Biochemist: The target is the phage XkdN-like protein from Bacillota, with this sequence: METPTITLKGKTYTAPPPKVKLWREVTKFKDKFGDKEQGDEEALSEMERLIAAAFNHPEITAEAIEEELDLDEFVPLFYQIASWVAEAVSRKMTELPK

The starting nanobody is: QVQLVETGGGLVQPGGSLRLSCTASGFSVDDFLMNWVRQAPGKGLEWLSRIGFIRSSTKYADSVKGRFTISRDNAKNTLYLQMNSLQPDDTAVYFCARAPYPSPNELEAIDSWGQGTQVTVSS

Computed backbone of the complex, before any changes:
């Protein structure tokens, strides 16, 4: 599964390896917002925060994402991060280090 | 190892109903977009339905909207397709499939497939 990337102001950034905290926060997001049927600005703000957390870079903030990331890229990127983190955790639990 | 196993196919009379199941292993169904796709004899793949894990959104192809219902049971790690008012042109192999993110072409984003289950609608 490909590592997520984001392009802001013509610069492309690659997400570092996800930490357990990111997985836990994405899980909490799904528990809190996963079944809502209507738009929710709180959910959108949390999605921005979690994307910023995934990239863990000073220039990638919730504000920068809100102002610079195309709407058509926003939702797919969040889905990709959520699936990517889940697969990364699953893979580590089943793999043995050398 | 990612696996998807469809069950519940069979022979049904026109107007009848079937419920397909897809049991996933190696991943959780609430971490991916889950899809149903079918292939009628001698035809290409037809995307039918998707259920997302953010806002529990569902989407249906026009050909099945109102007759088919996608759902999931996260505790059983299982995806369902309830098919009502079946007609002979619903005869196909039905596949369960996953995607990590949505795409304008739903088939393009699929990264894992089940082996399929046969549904035959015949009098």
């Amino acid at each position: 599964m490909e590592t997520p990337t984001i392009t802001l102001k013509g610069k492309t950034y690659t997400a570092p390896p996800p930490k357990v905290k990111l997985w836990r926060e994405v899980t909490k997001f799904k528990d809190k917002f996963g079944d809502k049927e209507q738009g929710d600005e709180e959910a959108l703000s949390e999605m921005e925060r979690l994307i910023a957390a995934a990239f863990n870079h000073p220039e990638i903030t919730a504000e920068a994402i809100e102002e610079e990331l195309d709407l058509d890229e926003f939702v797919p990127l969040f889905y990709q991060i959520a699936s990517w983190v889940a697969e990364a955790v699953s893979r580590k639990m089943t793999e043995l280090p050398k | 190892q990612v696996q998807l196993v469809e069950t519940g196919g069979g022979l049904v009379q026109p107007g009848g109903s079937l419920r397909l199941s897809c049991t996933a292993s190696g991943f959780s169904v609430d971490d991916f977009l889950m899809n149903w796709v079918r292939q009628a004899p001698g035809k290409g793949l037809e995307w039918l339905s998707r259920i997302g894990f953010i806002r529990s959104s569902t989407k249906y192809a026009d050909s099945v909207k109102g007759r088919f219902t996608i759902s999931r049971d996260n505790a059983k790690n299982t995806l369902y397709l309830q098919m009502n008012s079946l007609q002979p042109d619903d005869t196909a192999v039905y596949f369960c499939a996953r995607a990590p993110y949505p795409s304008p072409n739903e088939l393009e984003a699929i990264d894992s497939w089940g082996q399929g289950t046969q549904v035959t609608v015949s009098s």

Structural biologist: Every structure and outcome here is a computed prediction, untested by experiment.

Biochemist: Numbering each chain sequentially, is the binder's p.Phe53Tyr + p.Ser56Gly expected to enhance or reduce affinity?

Structural biologist: It is expected to reduce it. In the parent's CDR2, Phe53 rests against target Lys30, Tyr79 and Ala82, while Ser56 hydrogen-bonds to target Gly34 and Asp35. The variant cannot be placed reliably, so contacts cannot explain the loss.

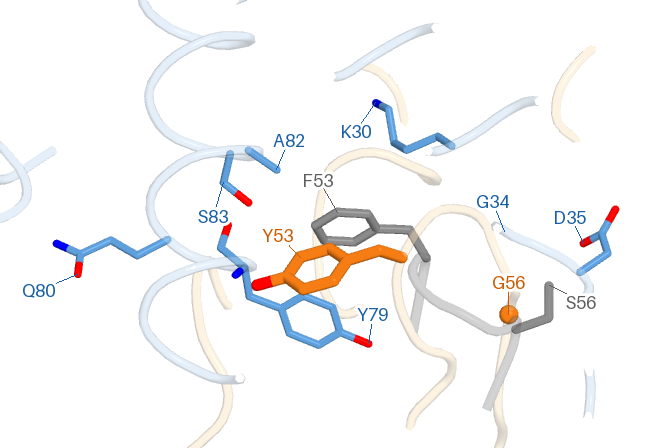
The p.Phe53Tyr + p.Ser56Gly variant on the parent's pose, with old side chains gray, new ones orange, and target residues, including Lys30, Asp35 and Tyr79, blue. These views use one predicted model apiece and draw its polar contacts as dashes; the text follows the consensus of the predictions, so the two can differ.

Biochemist: What is the net effect of p.Gly26Leu + p.Ile54Gln?

Structural biologist: A predicted loss in binding. Binder Ile54 nestles against target Phe29, Phe78 and Tyr79; glutamine instead hydrogen-bonds to target Asp31 and Asp35 in a different pose. Binder Leu26 only grazes the target. A polar amide probably suits the aromatic patch poorly, though neither replacement is isolated.

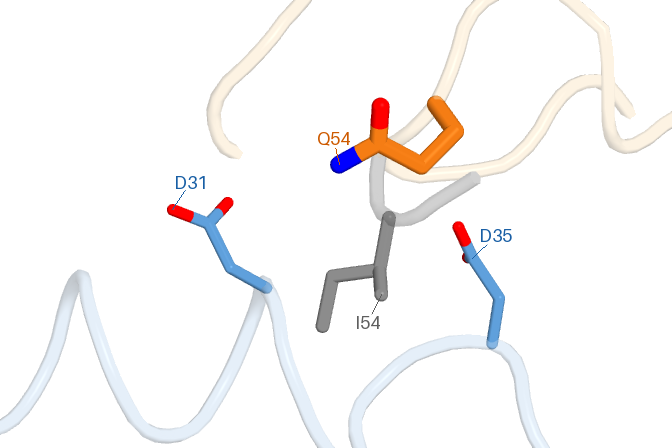
Replacement p.Ile54Gln near target Asp31 and Asp35, with the parent laid onto the new pose.

Biochemist: True or false: p.Ser56His would cost some binding.

Structural biologist: False; it is predicted to gain binding, and becomes the parent sequence. Histidine keeps the hydrogen bonds to target Gly34 and Asp35. Binder Phe32 now meets target Met1, and binder Ile54 meets target Lys30, so the benefit may be indirect.

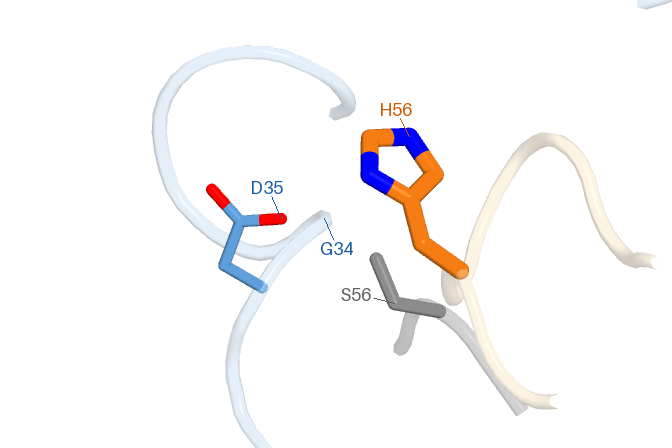
Replacement p.Ser56His beside target Gly34 and Asp35.

Biochemist: Is p.Thr58Ile expected to enhance or reduce affinity?

Structural biologist: Expected to reduce it. Neither residue contacts the target steadily, but binder His56 loses its hydrogen bond to target Asp35, and binder Asp30 and Ile54 lose contacts with target Lys30. These shifts seem to outweigh gains that include a salt bridge from binder Arg72 to target Asp35.

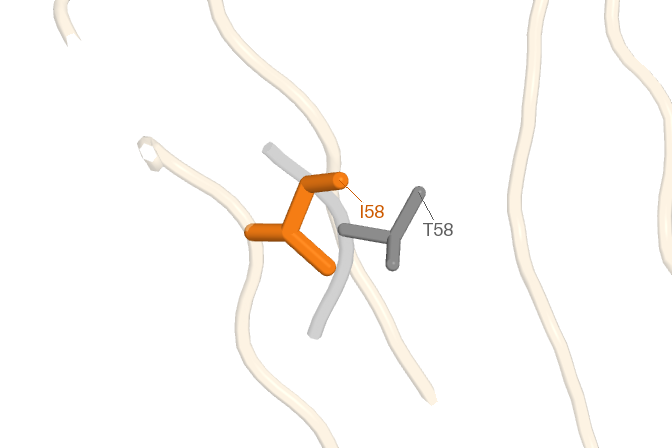
Replacement p.Thr58Ile, with no target residue close enough to draw.

Biochemist: What is the net effect of p.Ile54Met + p.Pro100Tyr?

Structural biologist: A large predicted loss. Methionine reaches target Met47 but leaves Lys30 and Phe78. In CDR3, tyrosine keeps proline's contacts and adds a backbone hydrogen bond to target Gln80. Binder His56 loses its bonds to target Gly34 and Asp35, a possible cause that could stem from either replacement.

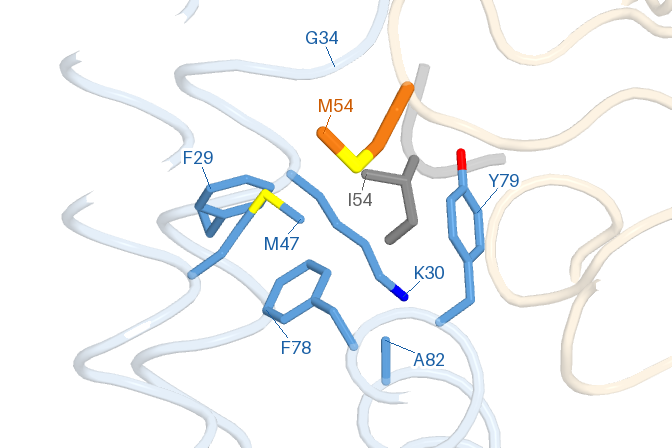
Replacement p.Ile54Met among target Phe29, Met47, Phe78 and Tyr79.

Biochemist: True or false: p.Ile54Leu + p.His56Gly would cost binding.

Structural biologist: True; the predicted loss is large. No dependable pose emerges. Leucine branches differently from the isoleucine that fits the aromatic patch, and glycine may loosen the loop beside target Gly34, but both explanations are conjecture.

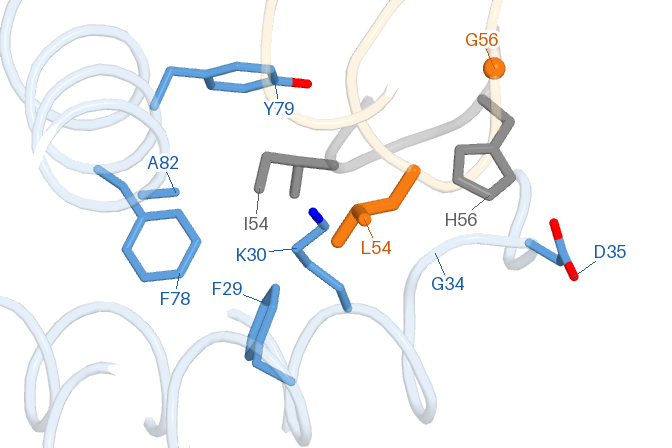
The p.Ile54Leu + p.His56Gly variant on the parent's pose, near target Phe29, Gly34, Asp35 and Phe78.

Biochemist: Is p.Arg55Tyr expected to enhance or reduce affinity?

Structural biologist: Expected to do neither, so the parent sequence stays. Arginine only brushes the target's loop around Gly34 and Gln38, whereas tyrosine lies against target Phe29, Phe33 and Gly39. More contact brings no evident benefit here.

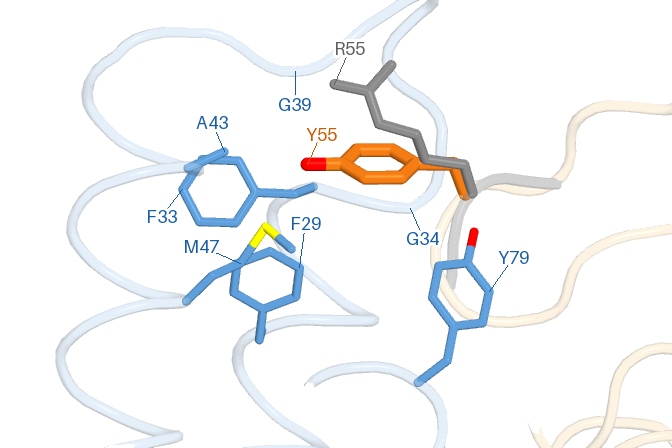
Replacement p.Arg55Tyr near target Phe29, Phe33 and Gly39.

Biochemist: What is the net effect of p.Gly52Ala + p.Arg55Tyr?

Structural biologist: A predicted gain, and both are carried forward. Alanine lightly touches target Tyr79, where glycine has no steady contact. Binder Tyr55 meets target Phe33 and makes a backbone hydrogen bond to Tyr79, while binder Ile54 reaches target Ala82. Since tyrosine alone is neutral, alanine appears to make the difference, perhaps by restricting the loop's flexibility.

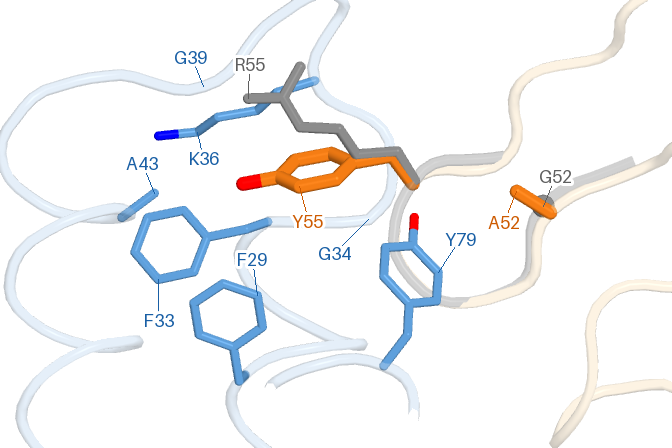
Replacements p.Gly52Ala + p.Arg55Tyr near target Phe33 and Tyr79.

Biochemist: True or false: p.Tyr55Asn would cost binding.

Structural biologist: False; predicted binding is about the same, and the parent keeps Tyr55. Asparagine gives up the packing against target Phe33 but still hydrogen-bonds to Tyr79, suggesting that a ring is dispensable in this design.

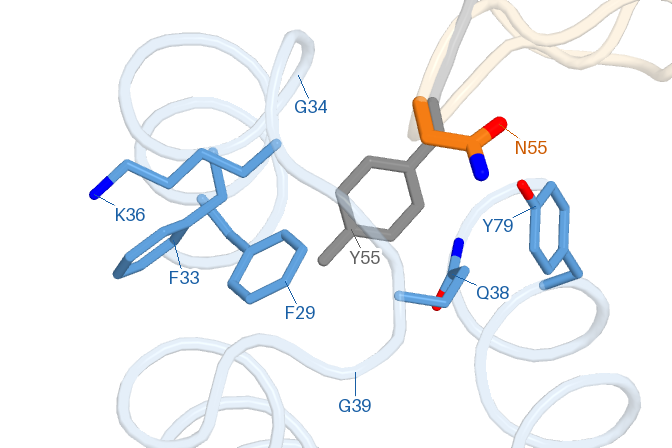
Replacement p.Tyr55Asn near target Phe33, Gly34 and Tyr79.

Biochemist: Is p.Tyr101Asp expected to enhance or reduce affinity?

Structural biologist: Expected to reduce it greatly. Both side chains sit in CDR3 against target Pro76 and Gln80, so the partners alone don't explain it. Aspartate probably makes a poor substitute for a broad ring against proline, and partly burying its charge would be costly.

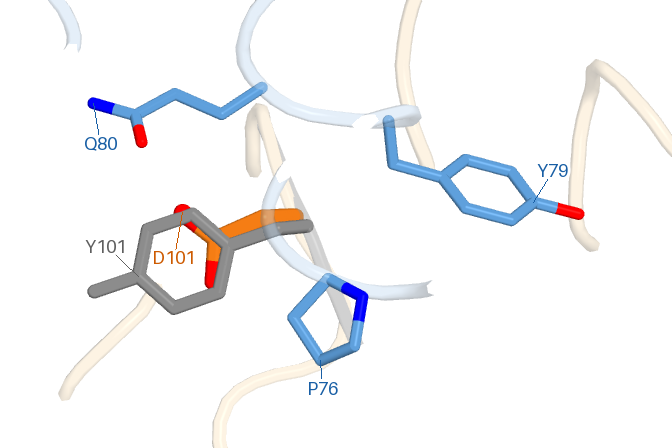
Replacement p.Tyr101Asp beside target Pro76, Tyr79 and Gln80.

Biochemist: What is the net effect of p.Ile54Phe?

Structural biologist: A predicted loss. Phenylalanine touches the same target residues: Phe29, Lys30, Phe78, Tyr79 and Ala82. Neighbouring binder Tyr55 gains contact with target Lys36 but loses its backbone bond to Tyr79, so the bulkier ring may displace the loop.

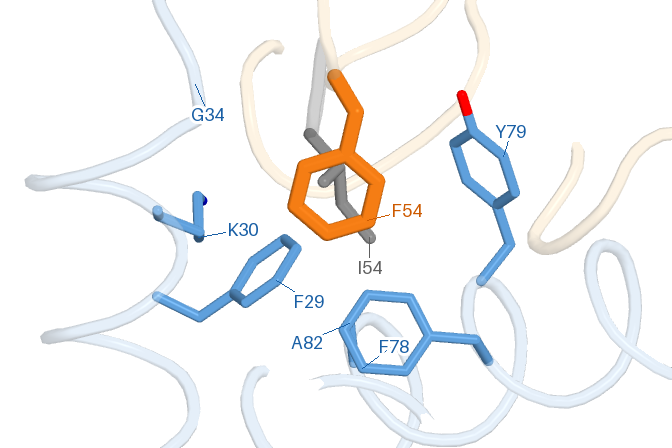
Replacement p.Ile54Phe among target Phe29, Phe78, Tyr79 and Ala82.

Biochemist: True or false: p.Ser57Leu + p.Thr58Ile would cost binding.

Structural biologist: False; predicted binding improves, and both join the parent sequence. Leucine just reaches target Gln38, unlike serine, and position 58 still lacks steady contact. Binder Tyr55 and His56 gain packing against target Met47 and Gly34 respectively, suggesting a better-seated loop. Ile58 alone is unfavorable in an earlier parent, but Leu57 is never tried alone, so credit goes to the pair.

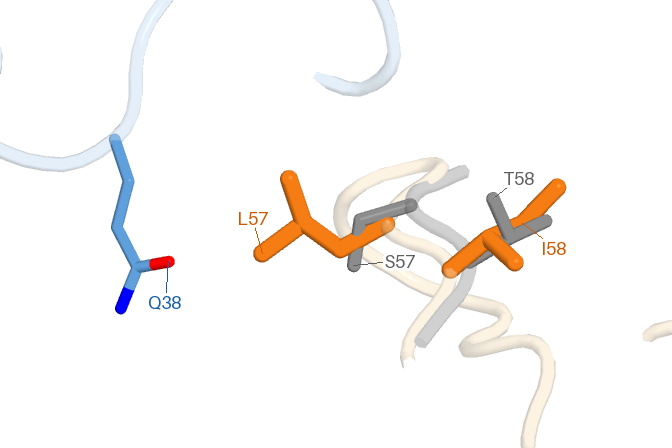
Replacements p.Ser57Leu + p.Thr58Ile near target Gln38.

Biochemist: Is p.Ile54Phe + p.Pro100Thr expected to enhance or reduce affinity?

Structural biologist: Expected to reduce it sharply. Phenylalanine stays on the aromatic patch, and threonine stays by target Met1 and Gln80 but lacks proline's backbone bond to Ser83. Binder Tyr55 loses its contacts with target Met47 and Tyr79. Extra bulk at 54 and a less rigid CDR3 could both contribute.

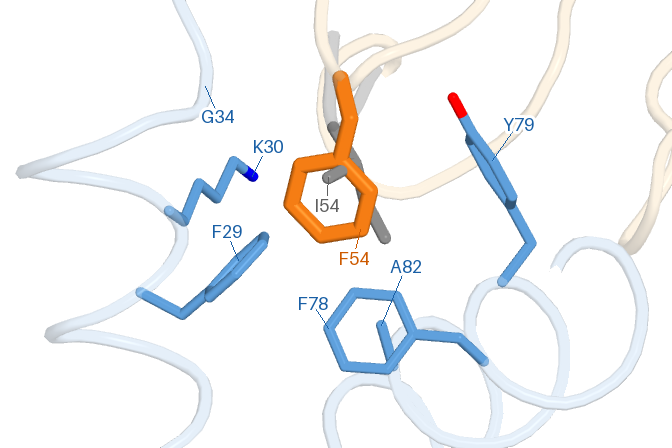
Replacement p.Ile54Phe near target Phe29, Lys30, Phe78 and Tyr79.

Biochemist: What is the net effect of p.Leu57Asn + p.Arg98Lys?

Structural biologist: A large predicted loss. Lysine keeps the charge but not arginine's salt bridge to target Glu87, perhaps because it is shorter. Asparagine loses the light touch on target Gln38. Binder Asp30's salt bridge to target Lys30 and binder Tyr55's contact with target Met47 also disappear. The replacements' shares cannot be separated.

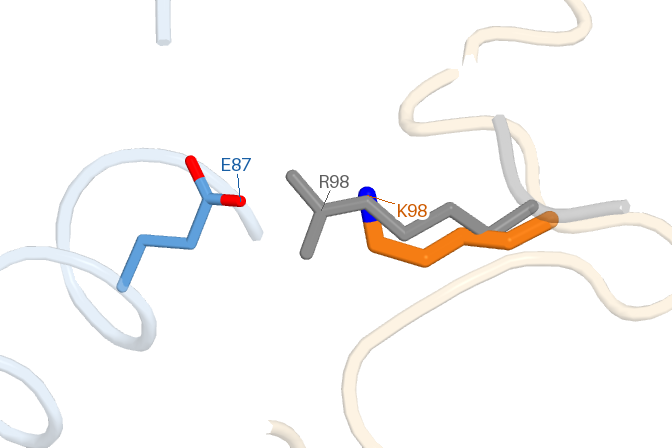
Replacement p.Arg98Lys near target Glu87.

Biochemist: True or false: p.Tyr55Val would cost binding.

Structural biologist: True; a large loss is predicted. Valine keeps the backbone bond to target Tyr79 but loses Phe33, Gln38 and Met47. Arginine and asparagine are tolerated in earlier parents without such packing, so either it matters more now, or valine's nonpolar, beta-branched side chain suits this loop poorly.

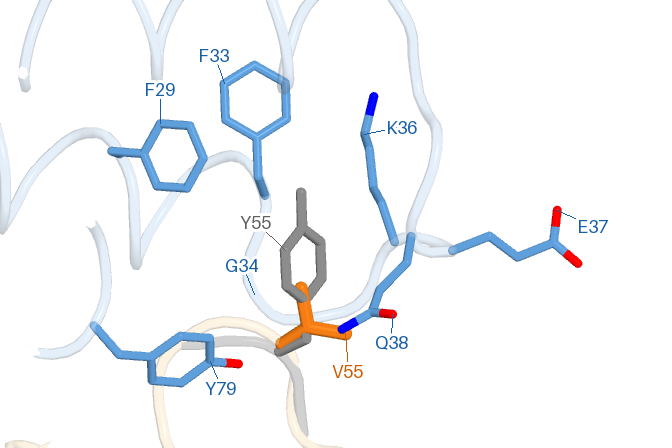
Replacement p.Tyr55Val near target Phe33, Gln38 and Tyr79.

Biochemist: Is p.Tyr55Arg + p.His56Gly expected to enhance or reduce affinity?

Structural biologist: Expected to reduce it greatly. The parent's residues engage target Phe33, Gly34, Asp35, Gln38, Met47 and Tyr79, while the variant's placement is too uncertain to assign contacts. Every design with Gly56 shares that uncertainty, hinting at excess flexibility, although another replacement always accompanies it.

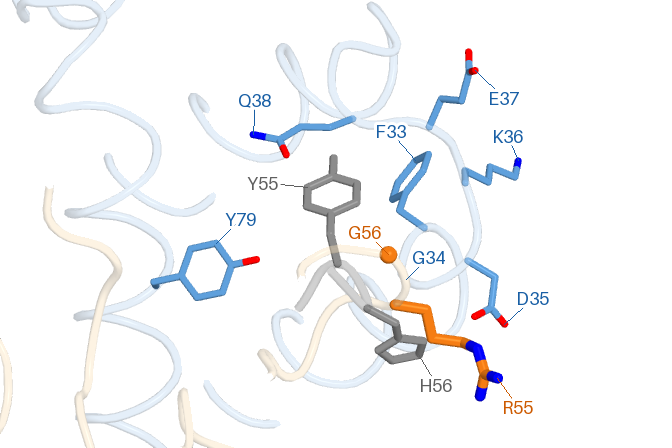
The p.Tyr55Arg + p.His56Gly variant on the parent's pose, near target Phe33, Gly34, Asp35 and Tyr79.

Biochemist: Which design is best overall?

Structural biologist: The one carrying p.Gly52Ala + p.Arg55Tyr + p.Ser56His + p.Ser57Leu + p.Thr58Ile, all in CDR2. It is predicted to bind far better than the start, with a confidently modelled interface: QVQLVETGGGLVQPGGSLRLSCTASGFSVDDFLMNWVRQAPGKGLEWLSRIAFIYHLIKYADSVKGRFTISRDNAKNTLYLQMNSLQPDDTAVYFCARAPYPSPNELEAIDSWGQGTQVTVSS

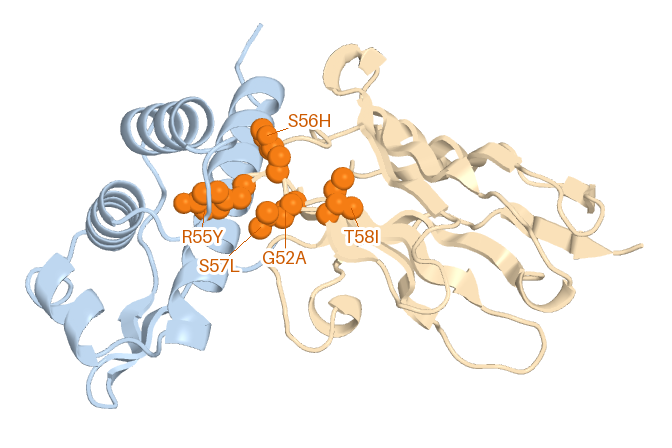
The final complex, with the target pale blue, the binder pale orange, and side chains that differ from the start as orange spheres.

Biochemist: What does this target want from a binder?

Structural biologist: The predictions favor a CDR2 fitted around target Tyr79 and its aromatic neighbours. That means isoleucine at 54 against target Phe29 and Phe78, alanine at 52, and histidine at 56 hydrogen-bonding to target Gly34 and Asp35. Tyrosine suits 55, though asparagine matches it in one parent, and the Leu57 and Ile58 pair seems to help indirectly.

In CDR3, they favor keeping Tyr101's ring against target Pro76, Pro100 beside target Gln80 and Ser83, and Arg98 paired with target Glu87, though the last two are only changed alongside other residues. In CDR1, the acidic Asp30 and Asp31 pair with target Lys30, and Phe32 and Leu33 add packing, but none is varied.

The predictions disfavor phenylalanine at 54, valine at 55, aspartate at 101 and isoleucine at 58 on its own. On evidence from paired replacements only, they also disfavor glycine at 56 and glutamine, methionine or leucine at 54.